The target is a DUF6879 domain-containing protein from Nocardiopsaceae.

Target sequence: MREYLNDDDFTALFRSYRYTAWRLETRRYYGNVGEDKQFQEWLAGKDPGVEWLRPWLGMVREELAKGKRMERVRIVDNPPSDYLRWELWATPYNLAVGEDIRYLSRDHPIVAELPDEDFWIFDSRTLARFEFDGDDVAGIWLDDTPEAVVTALAARDAAWHHALTYTDYLAARVG

Starting nanobody, numbered sequentially along the chain: DVQLQASGGGSVQAGGSLRLSCVASQNIDDFNFMGWYRQVPGSQRERVALIVRDSTIYAGSVEGRFTISRDNAKNSIYLQMNNLKPEDSAVYYCRALRRRSYWGQGTQVTVSS

Predicted complex (target, then binder):
């Protein structure tokens, strides 16, 4: 009964929301998001550059210049995996265009109350839910069920309340 | 199931106007995506205009000439096409997406030089 968004539909969500976009990230690794070569280069001590991220950053810069917000919480393990270290390496580029990406330890008690799934919610009403096949995104679909939207909003409030900013997360890890 | 009925196509000289209509068989208030697409034989169907909730997006080739709108009371979406060009000739399809896509049957637009 449900249909996955194609790439144009997914991009249209980011181009059309008016006020807020918020993401929950729960996976330890994302296998099919087009960055694996760059991650492997980085692990080998090479500079992978940022060209692979530039289309996303360009769009985000354009949209956030209109006064919108884009925010995420990443649920993460301690100690960090190599993949998390890679995500942390890239995060300053996302912050530079105006994203607010925060970090929440998987050990934090609130995480047991959060859904074990990824989603974007736009303008507190348009919910795009992820489906996975192992580590790979199988698809993203729109769920307009009022209960699902309310559940996502409650998860946003709880996760955002407890998550650390990038800077605070890095400081806590060192200390 | 939602049925979409597209109409308003026809033949027109370059520079002319047409207004496409798409009537849904039931309430469309909750549809997140509603839009118009077009297809020329041998090509993929391309997006022309889209309403995502309260926002509109247009293909670059039609921006400034085409206007998409919706009338929820009439369960309808429209495409006003002004300053038509021969390259706008295509079959135009309306689409509504909620949890799945519903497509209209298409309406032919033919623009002569």
């Amino acid at each position: 009964m449900r249909e996955y968004l194609n790439d144009d539909d997914f991009t249209a969500l980011f181009r059309s929301y008016r006020y807020t976009a918020w993401r929950l990230e729960t996976r330890r690794y994302y296998g099919n998001v087009g960055e694996d070569k760059q991650f492997q280069e980085w692990l080998a001590g090479k500079d992978p550059g940022v060209e692979w991220l530039r289309p996303w950053l360009g769009m985000v810069r354009e949209e956030l210049a209109k006064g919108k917000r884009m925010e995420r919480v990443r649920i993460v393990d301690n100690p960090p995996s190599d993949y998390l270290r890679w995500e942390l390496w890239a995060t300053p580029y996302n912050l530079a265009v105006g994203e607010d990406i925060r970090y929440l330890s998987r050990d934090h008690p609130i995480v047991a109350e959060l859904p074990d799934e990824d989603f974007w919610i736009f303008d507190s009403r348009t919910l795009a839910r992820f489906e996975f096949d192992g580590d790979d995104v199988a698809g993203i679909w729109l769920d307009d069920t009022p209960e699902a939207v309310v559940t996502a909003l409650a998860a946003r409030d709880a996760a955002w309340h407890h998550a650390l900013t990038y800077t605070d997360y890095l400081a806590a890890r060192v200390g | 199931d939602v049925q979409l009925q597209a109409s308003g196509g026809g033949s027109v000289q370059a520079g002319g106007s047409l207004r496409l209509s798409c009537v849904a068989s039931q309430n469309i208030d909750d549809f997140n995506f509603m839009g118009w697409y077009r297809q020329v034989p041998g090509s993929q169907r391309e997006r022309v205009a889209l309403i995502v909730r309260d926002s509109t997006i247009y293909a670059g080739s039609v921006e400034g000439r085409f206007t998409i709108s919706r009338d929820n009371a009439k369960n309808s979406i429209y495409l006003q096409m002004n300053n038509l060009k021969p390259e706008d000739s295509a079959v135009y399809y309306c689409r509504a997406l909620r949890r799945r896509s519903y497509w209209g049957q298409g309406t032919q637009v033919t623009v002569s030089s």

Every structure and outcome here is a computed prediction, not a laboratory measurement.

## Trial 1: F33E+R53G

One would expect F33E+R53G to bind far more weakly than the starting design. The binder's Phe33, in CDR1, rests against target Asp9, Leu13 and Leu142, while its CDR2 Arg53 hydrogen-bonds to Thr126 and lies against the like-charged Arg125. The variant cannot be placed reliably. Glutamate plausibly suits neither the leucines nor the acidic Asp9, though losing the arginine may also matter.

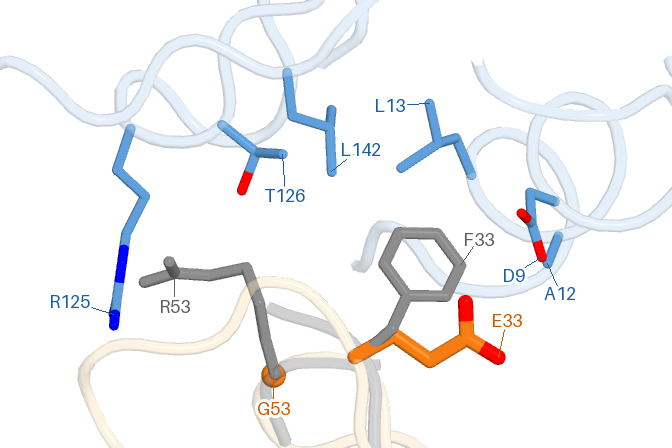
F33E+R53G on the earlier pose near target Asp9, Leu13, Arg125 and Leu142, with old side chains gray, new ones orange and target residues blue. The close-ups each come from a single predicted structure, whose polar contacts are dashed; the text counts only contacts that most of the models share.

## Trial 2: F33N+R95L

F33N+R95L sharply impairs predicted binding. The binder's Arg95, in CDR3, forms salt bridges with target Glu3 and Asp9, which leucine cannot do, and asparagine lacks Phe33's broad nonpolar face. No dependable pose emerges, and either loss could be responsible.

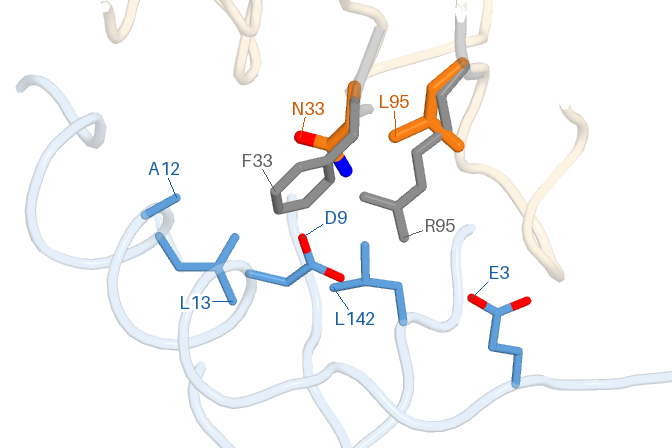
F33N+R95L on the earlier pose, with target Glu3, Asp9, Leu13 and Leu142.

## Trial 3: L97N

Modelled engagement of the target falls steeply with L97N. The binder's CDR3 Leu97 only grazes target Glu3, Leu5, Asp9 and Leu142, yet replacing it leaves the pose uncertain. Such light contacts hardly explain the drop; perhaps leucine shields the nonpolar target residues or supports its own loop.

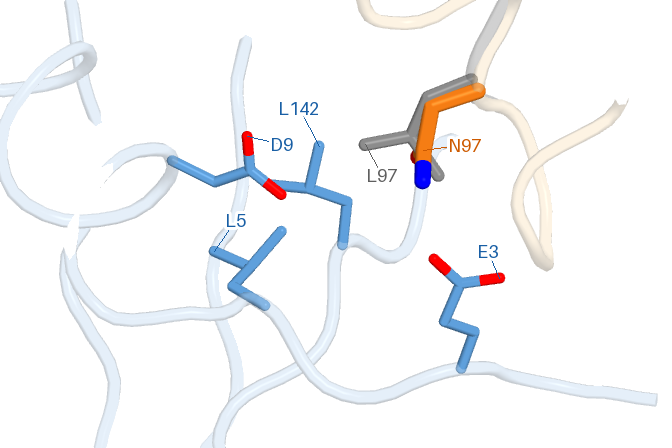
L97N on the earlier pose, with target Glu3, Leu5, Asp9 and Leu142.

## Trial 4: L50Y+D54N

L50Y+D54N is expected to bind more weakly than the current lead, still the starting design. In CDR2, Leu50 brushes target Ala12, whereas Tyr50 packs against it and hydrogen-bonds to Asp9. Asp54 lightly touches target Arg18 and Arg125, and Asn54 only Arg18. The added contacts do not explain the decline, though removing a negative charge near arginines might.

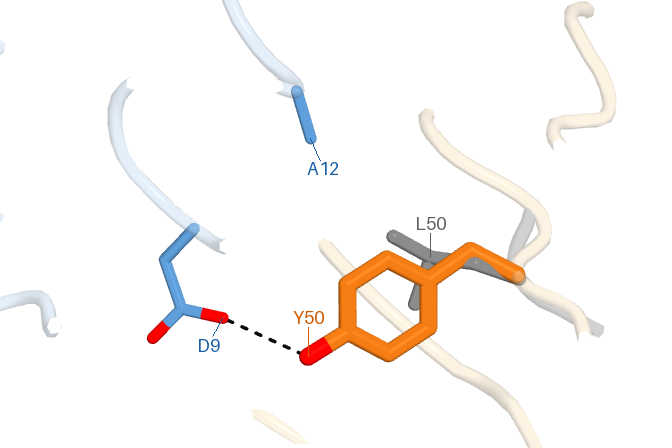
L50Y beside target Asp9 and Ala12.

## Trial 5: L50F+S55D

L50F+S55D greatly weakens predicted binding, and the model settles on no pose. The binder's Ser55, in CDR2, sits against target Ser16 and donates a hydrogen bond to its backbone, a role aspartate fills poorly. Phenylalanine may also crowd the helix at target Ala12.

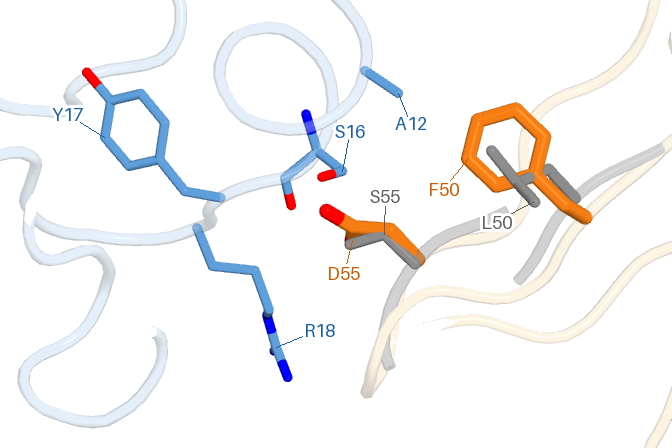
L50F+S55D on the earlier pose, with target Ala12, Ser16 and Arg18.

## Trial 6: L97V+R100K

Computed engagement wanes with L97V+R100K. Val97 keeps only a glancing contact with target Leu142. Further along CDR3, Arg100 skims target Met1 and Glu3, while Lys100 lies against Asp144. The binder shifts: its Tyr37 gains a hydrogen bond to Asp9 and its Arg47 a salt bridge to Asp8, but Phe33 leaves Leu142 and Arg53 leaves Arg125. The polar gains apparently fail to repay the lost packing.

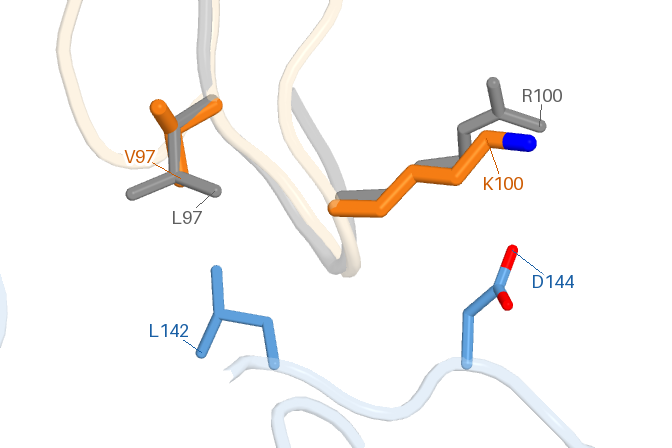
L97V+R100K near target Leu142 and Asp144, with the old binder laid onto the new pose.

## Trial 7: D54E+R95Q

One would expect much weaker binding from D54E+R95Q, which has no trustworthy pose. Glu54 keeps the charge of a marginal contact, but neutral Gln95 cannot form salt bridges with target Glu3 and Asp9. That makes position 95 the likelier cause, although it is not changed alone.

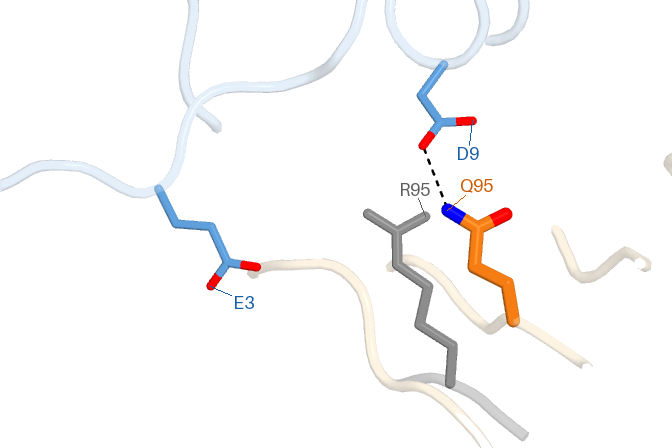
R95Q beside target Glu3 and Asp9.

## Trial 8: N32H+R99Q

N32H+R99Q improves predicted binding and becomes the current lead. In CDR1, Asn32 touches target Leu142, and the larger His32 reaches Asp144 as well. In CDR3, Gln99 retains Arg99's backbone hydrogen bond to Glu3 and trades the Asp144 salt bridge for a hydrogen bond. The ring's wider coverage may help, and the binder's Arg98 may supply enough charge there, but the mutations cannot be credited separately.

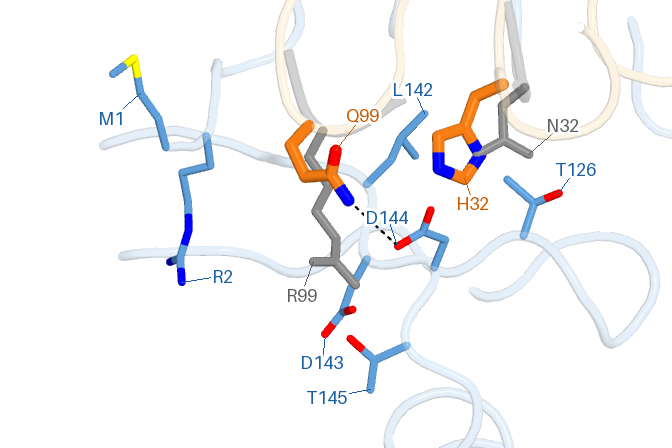
N32H+R99Q near target Met1, Arg2, Leu142 and Asp144.

## Trial 9: R53S+S101Q

Predicted engagement drops far below the current lead's with R53S+S101Q. Ser53 scarcely reaches target Arg125, against which Arg53 packs. The binder's CDR3 Ser101 hydrogen-bonds to Glu3 through both backbone and side chain, whereas Gln101 keeps only the backbone bond. Arg95 also loses its Glu3 salt bridge, suggesting that the network around this acid is easily disturbed.

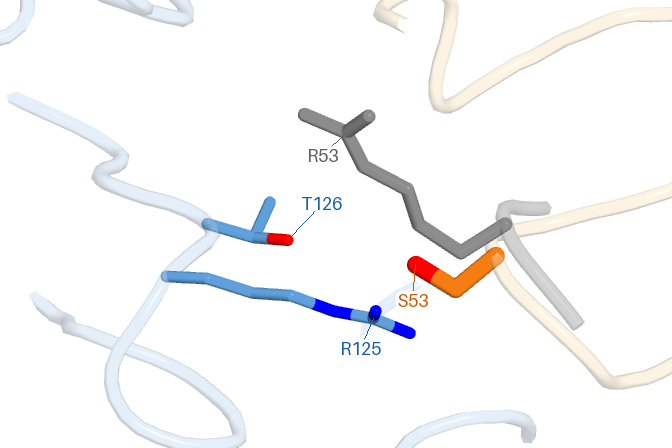
R53S beside target Arg125 and Thr126.

## Trial 10: F33T

F33T is expected to bind far less tightly than the current lead. Threonine makes no lasting contact where phenylalanine covers target Asp9, Leu13 and Leu142. The binder's His32 gains Thr126 but leaves Asp144, while Arg47 and Arg53 lose their hold on Asp8 and Arg125, respectively. This single mutation suggests that the ring helps seat the whole interface.

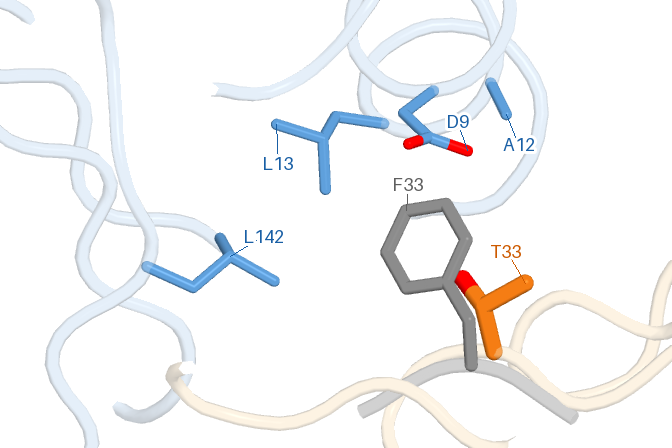
F33T facing target Asp9, Ala12, Leu13 and Leu142.

## Trial 11: F33W+R100L

F33W+R100L severely reduces predicted binding. Trp33 meets the same target residues as Phe33, and Leu100 packs against Met1 and Arg2, where Arg100 only brushes Met1 and Glu3. The contacts leave the result unexplained; excess bulk at 33 and lost charge near Glu3 are both possibilities.

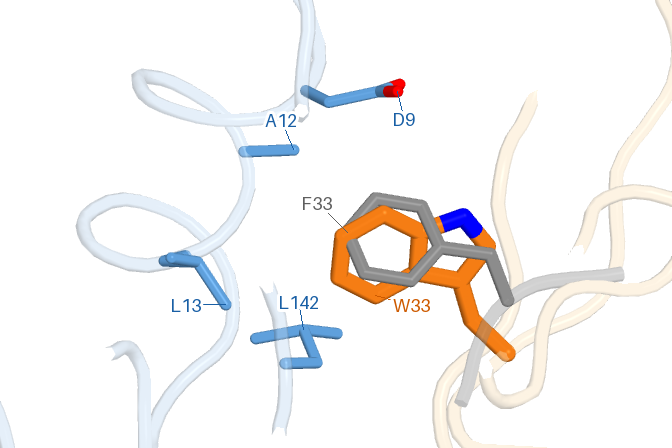
F33W facing target Asp9, Ala12, Leu13 and Leu142.

## Trial 12: H32R+Q99Y

Modelled engagement falls sharply with H32R+Q99Y, and no convincing pose remains. In the current lead, His32 lies against target Leu142 and Asp144, and Gln99 hydrogen-bonds to Asp144 and the Glu3 backbone. Both replacements are larger and may not fit.

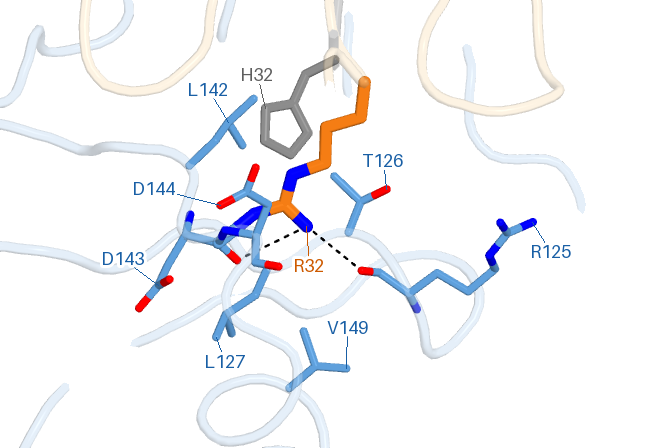
H32R near target Arg125, Thr126, Leu142 and Asp144.

## Trial 13: R100Y

One would expect R100Y to bind more weakly than the current lead. Both side chains only skim target Met1 and Glu3, so direct contacts offer no explanation. Longer-range attraction to this acidic region may contribute, although the charge-preserving lysine also belongs to a weaker variant in trial 6.

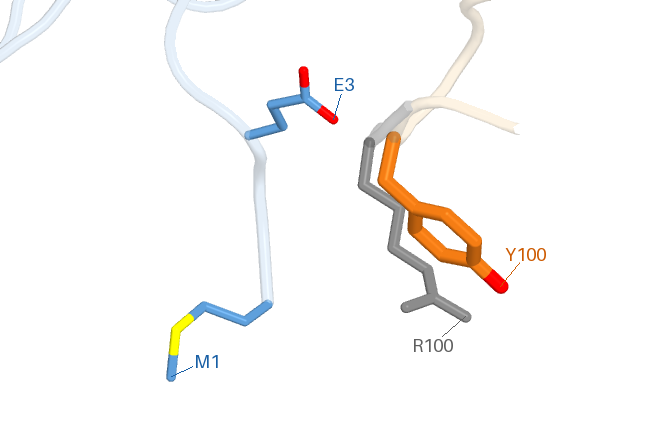
R100Y beside target Met1 and Glu3.

## Trial 14: V52T+D54S

V52T+D54S strengthens predicted binding and is carried forward as the current lead. In CDR2, Val52 simply rests on target Ser16; the similarly shaped Thr52 also packs against Arg15 and hydrogen-bonds to its backbone. Ser54 exchanges Asp54's faint arginine contacts for a hydrogen bond to Lys66. The pose shifts, taking the binder's His32 from Leu142 and Asp144 to Leu13 and Thr126, Phe33 off Leu13, and Arg47 against Asp8. Small hydroxyl side chains seem to suit these helices, though neither mutation is tested alone.

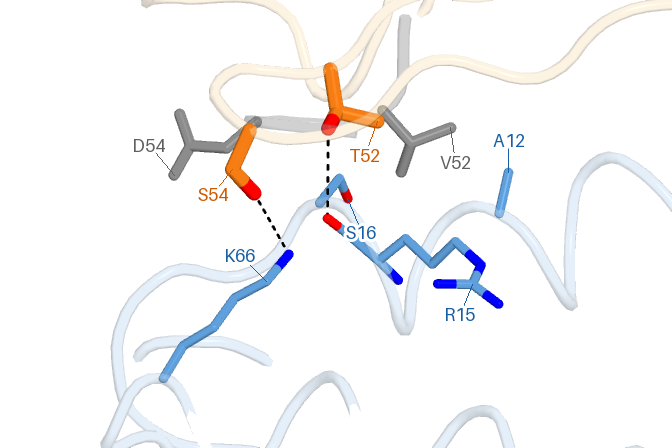
V52T+D54S near target Arg15, Ser16 and Lys66, with the old binder laid onto the new pose.

## Trial 15: L97F+S101I

Computed engagement declines steeply with L97F+S101I, leaving the binder's placement unclear. In the current lead, Leu97 nestles against target Leu5 and Leu142, where phenylalanine may be too bulky. Isoleucine also lacks the hydroxyl that Ser101 offers Glu3.

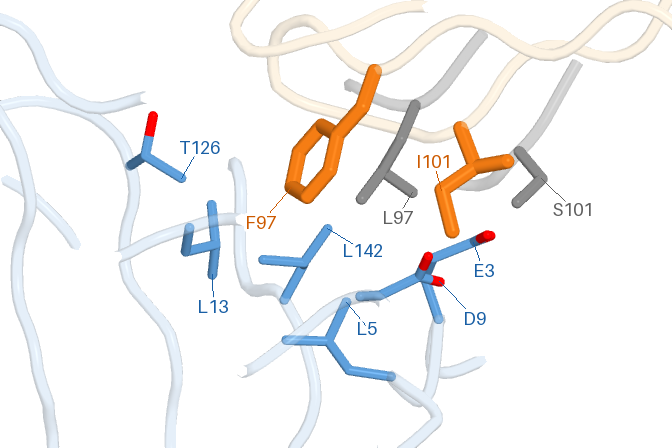
L97F+S101I with target Glu3, Leu5 and Leu142.

## Trial 16: R53H

R53H is expected to bind more tightly and becomes the current lead. In the shifted pose, the binder's Arg53 lies against target Arg18, pairing like charges. His53 keeps that packing and adds a hydrogen bond to the Ser16 backbone, while the binder's CDR1 Asp29 gains a salt bridge to Arg18. A mostly neutral ring probably relieves repulsion while preserving contact, which serine fails to preserve in the earlier pose.

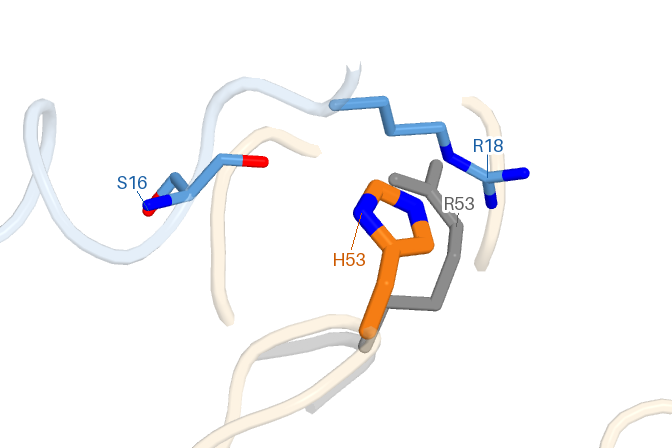
R53H beside target Ser16 and Arg18.

## Trial 17: S54D

S54D leaves predicted binding about the same and is not kept. Asp54 replaces serine's hydrogen bonding to target Lys66 with packing and a salt bridge. However, the binder's Thr52 loses Arg15 and His53 loses its bond to Ser16, so gains and losses appear to cancel.

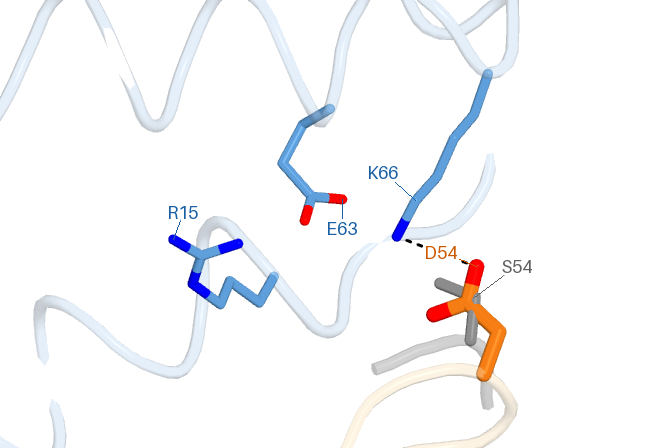
S54D near target Arg15, Glu63 and Lys66.

## What the predictions favor

The best design, from trial 16, carries N32H+V52T+R53H+D54S+R99Q. It has a confidently modelled interface and is predicted to bind far better than the start.

Final sequence: DVQLQASGGGSVQAGGSLRLSCVASQNIDDFHFMGWYRQVPGSQRERVALITHSSTIYAGSVEGRFTISRDNAKNSIYLQMNNLKPEDSAVYYCRALRQRSYWGQGTQVTVSS

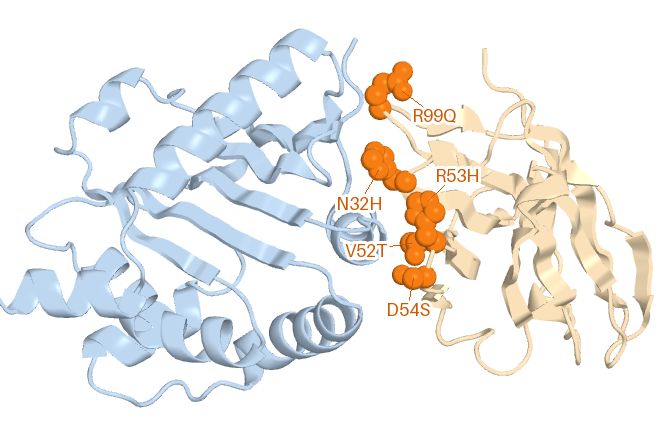
The final complex, target pale blue and binder pale orange, with side chains that differ from the start as orange spheres.

The predictions favor phenylalanine at binder position 33, finally seated on target Asp9 and Ala12, and leucine at 97 against Leu5 and Leu142. His32 sits alongside, covering Leu13 and Thr126. The target's acids are met by Arg95 at Glu3 and Asp9, Arg98 at Asp144, and Ser101 and Arg100 at Glu3.

In CDR2, the predictions favor small hydrogen-bonding side chains at 52, 54 and 55 for target Arg15, Ser16, Glu63 and Lys66, with aspartate an equal alternative at 54. Histidine suits 53, beside the salt bridge between binder Asp29 and target Arg18.

The clearest things to avoid are a small polar residue at 33, asparagine at 97, tyrosine at 100 and a positive charge facing Arg18. Neutralizing 95, enlarging 101 and putting aromatics at 50 also look unfavorable, though that evidence comes only from paired mutations.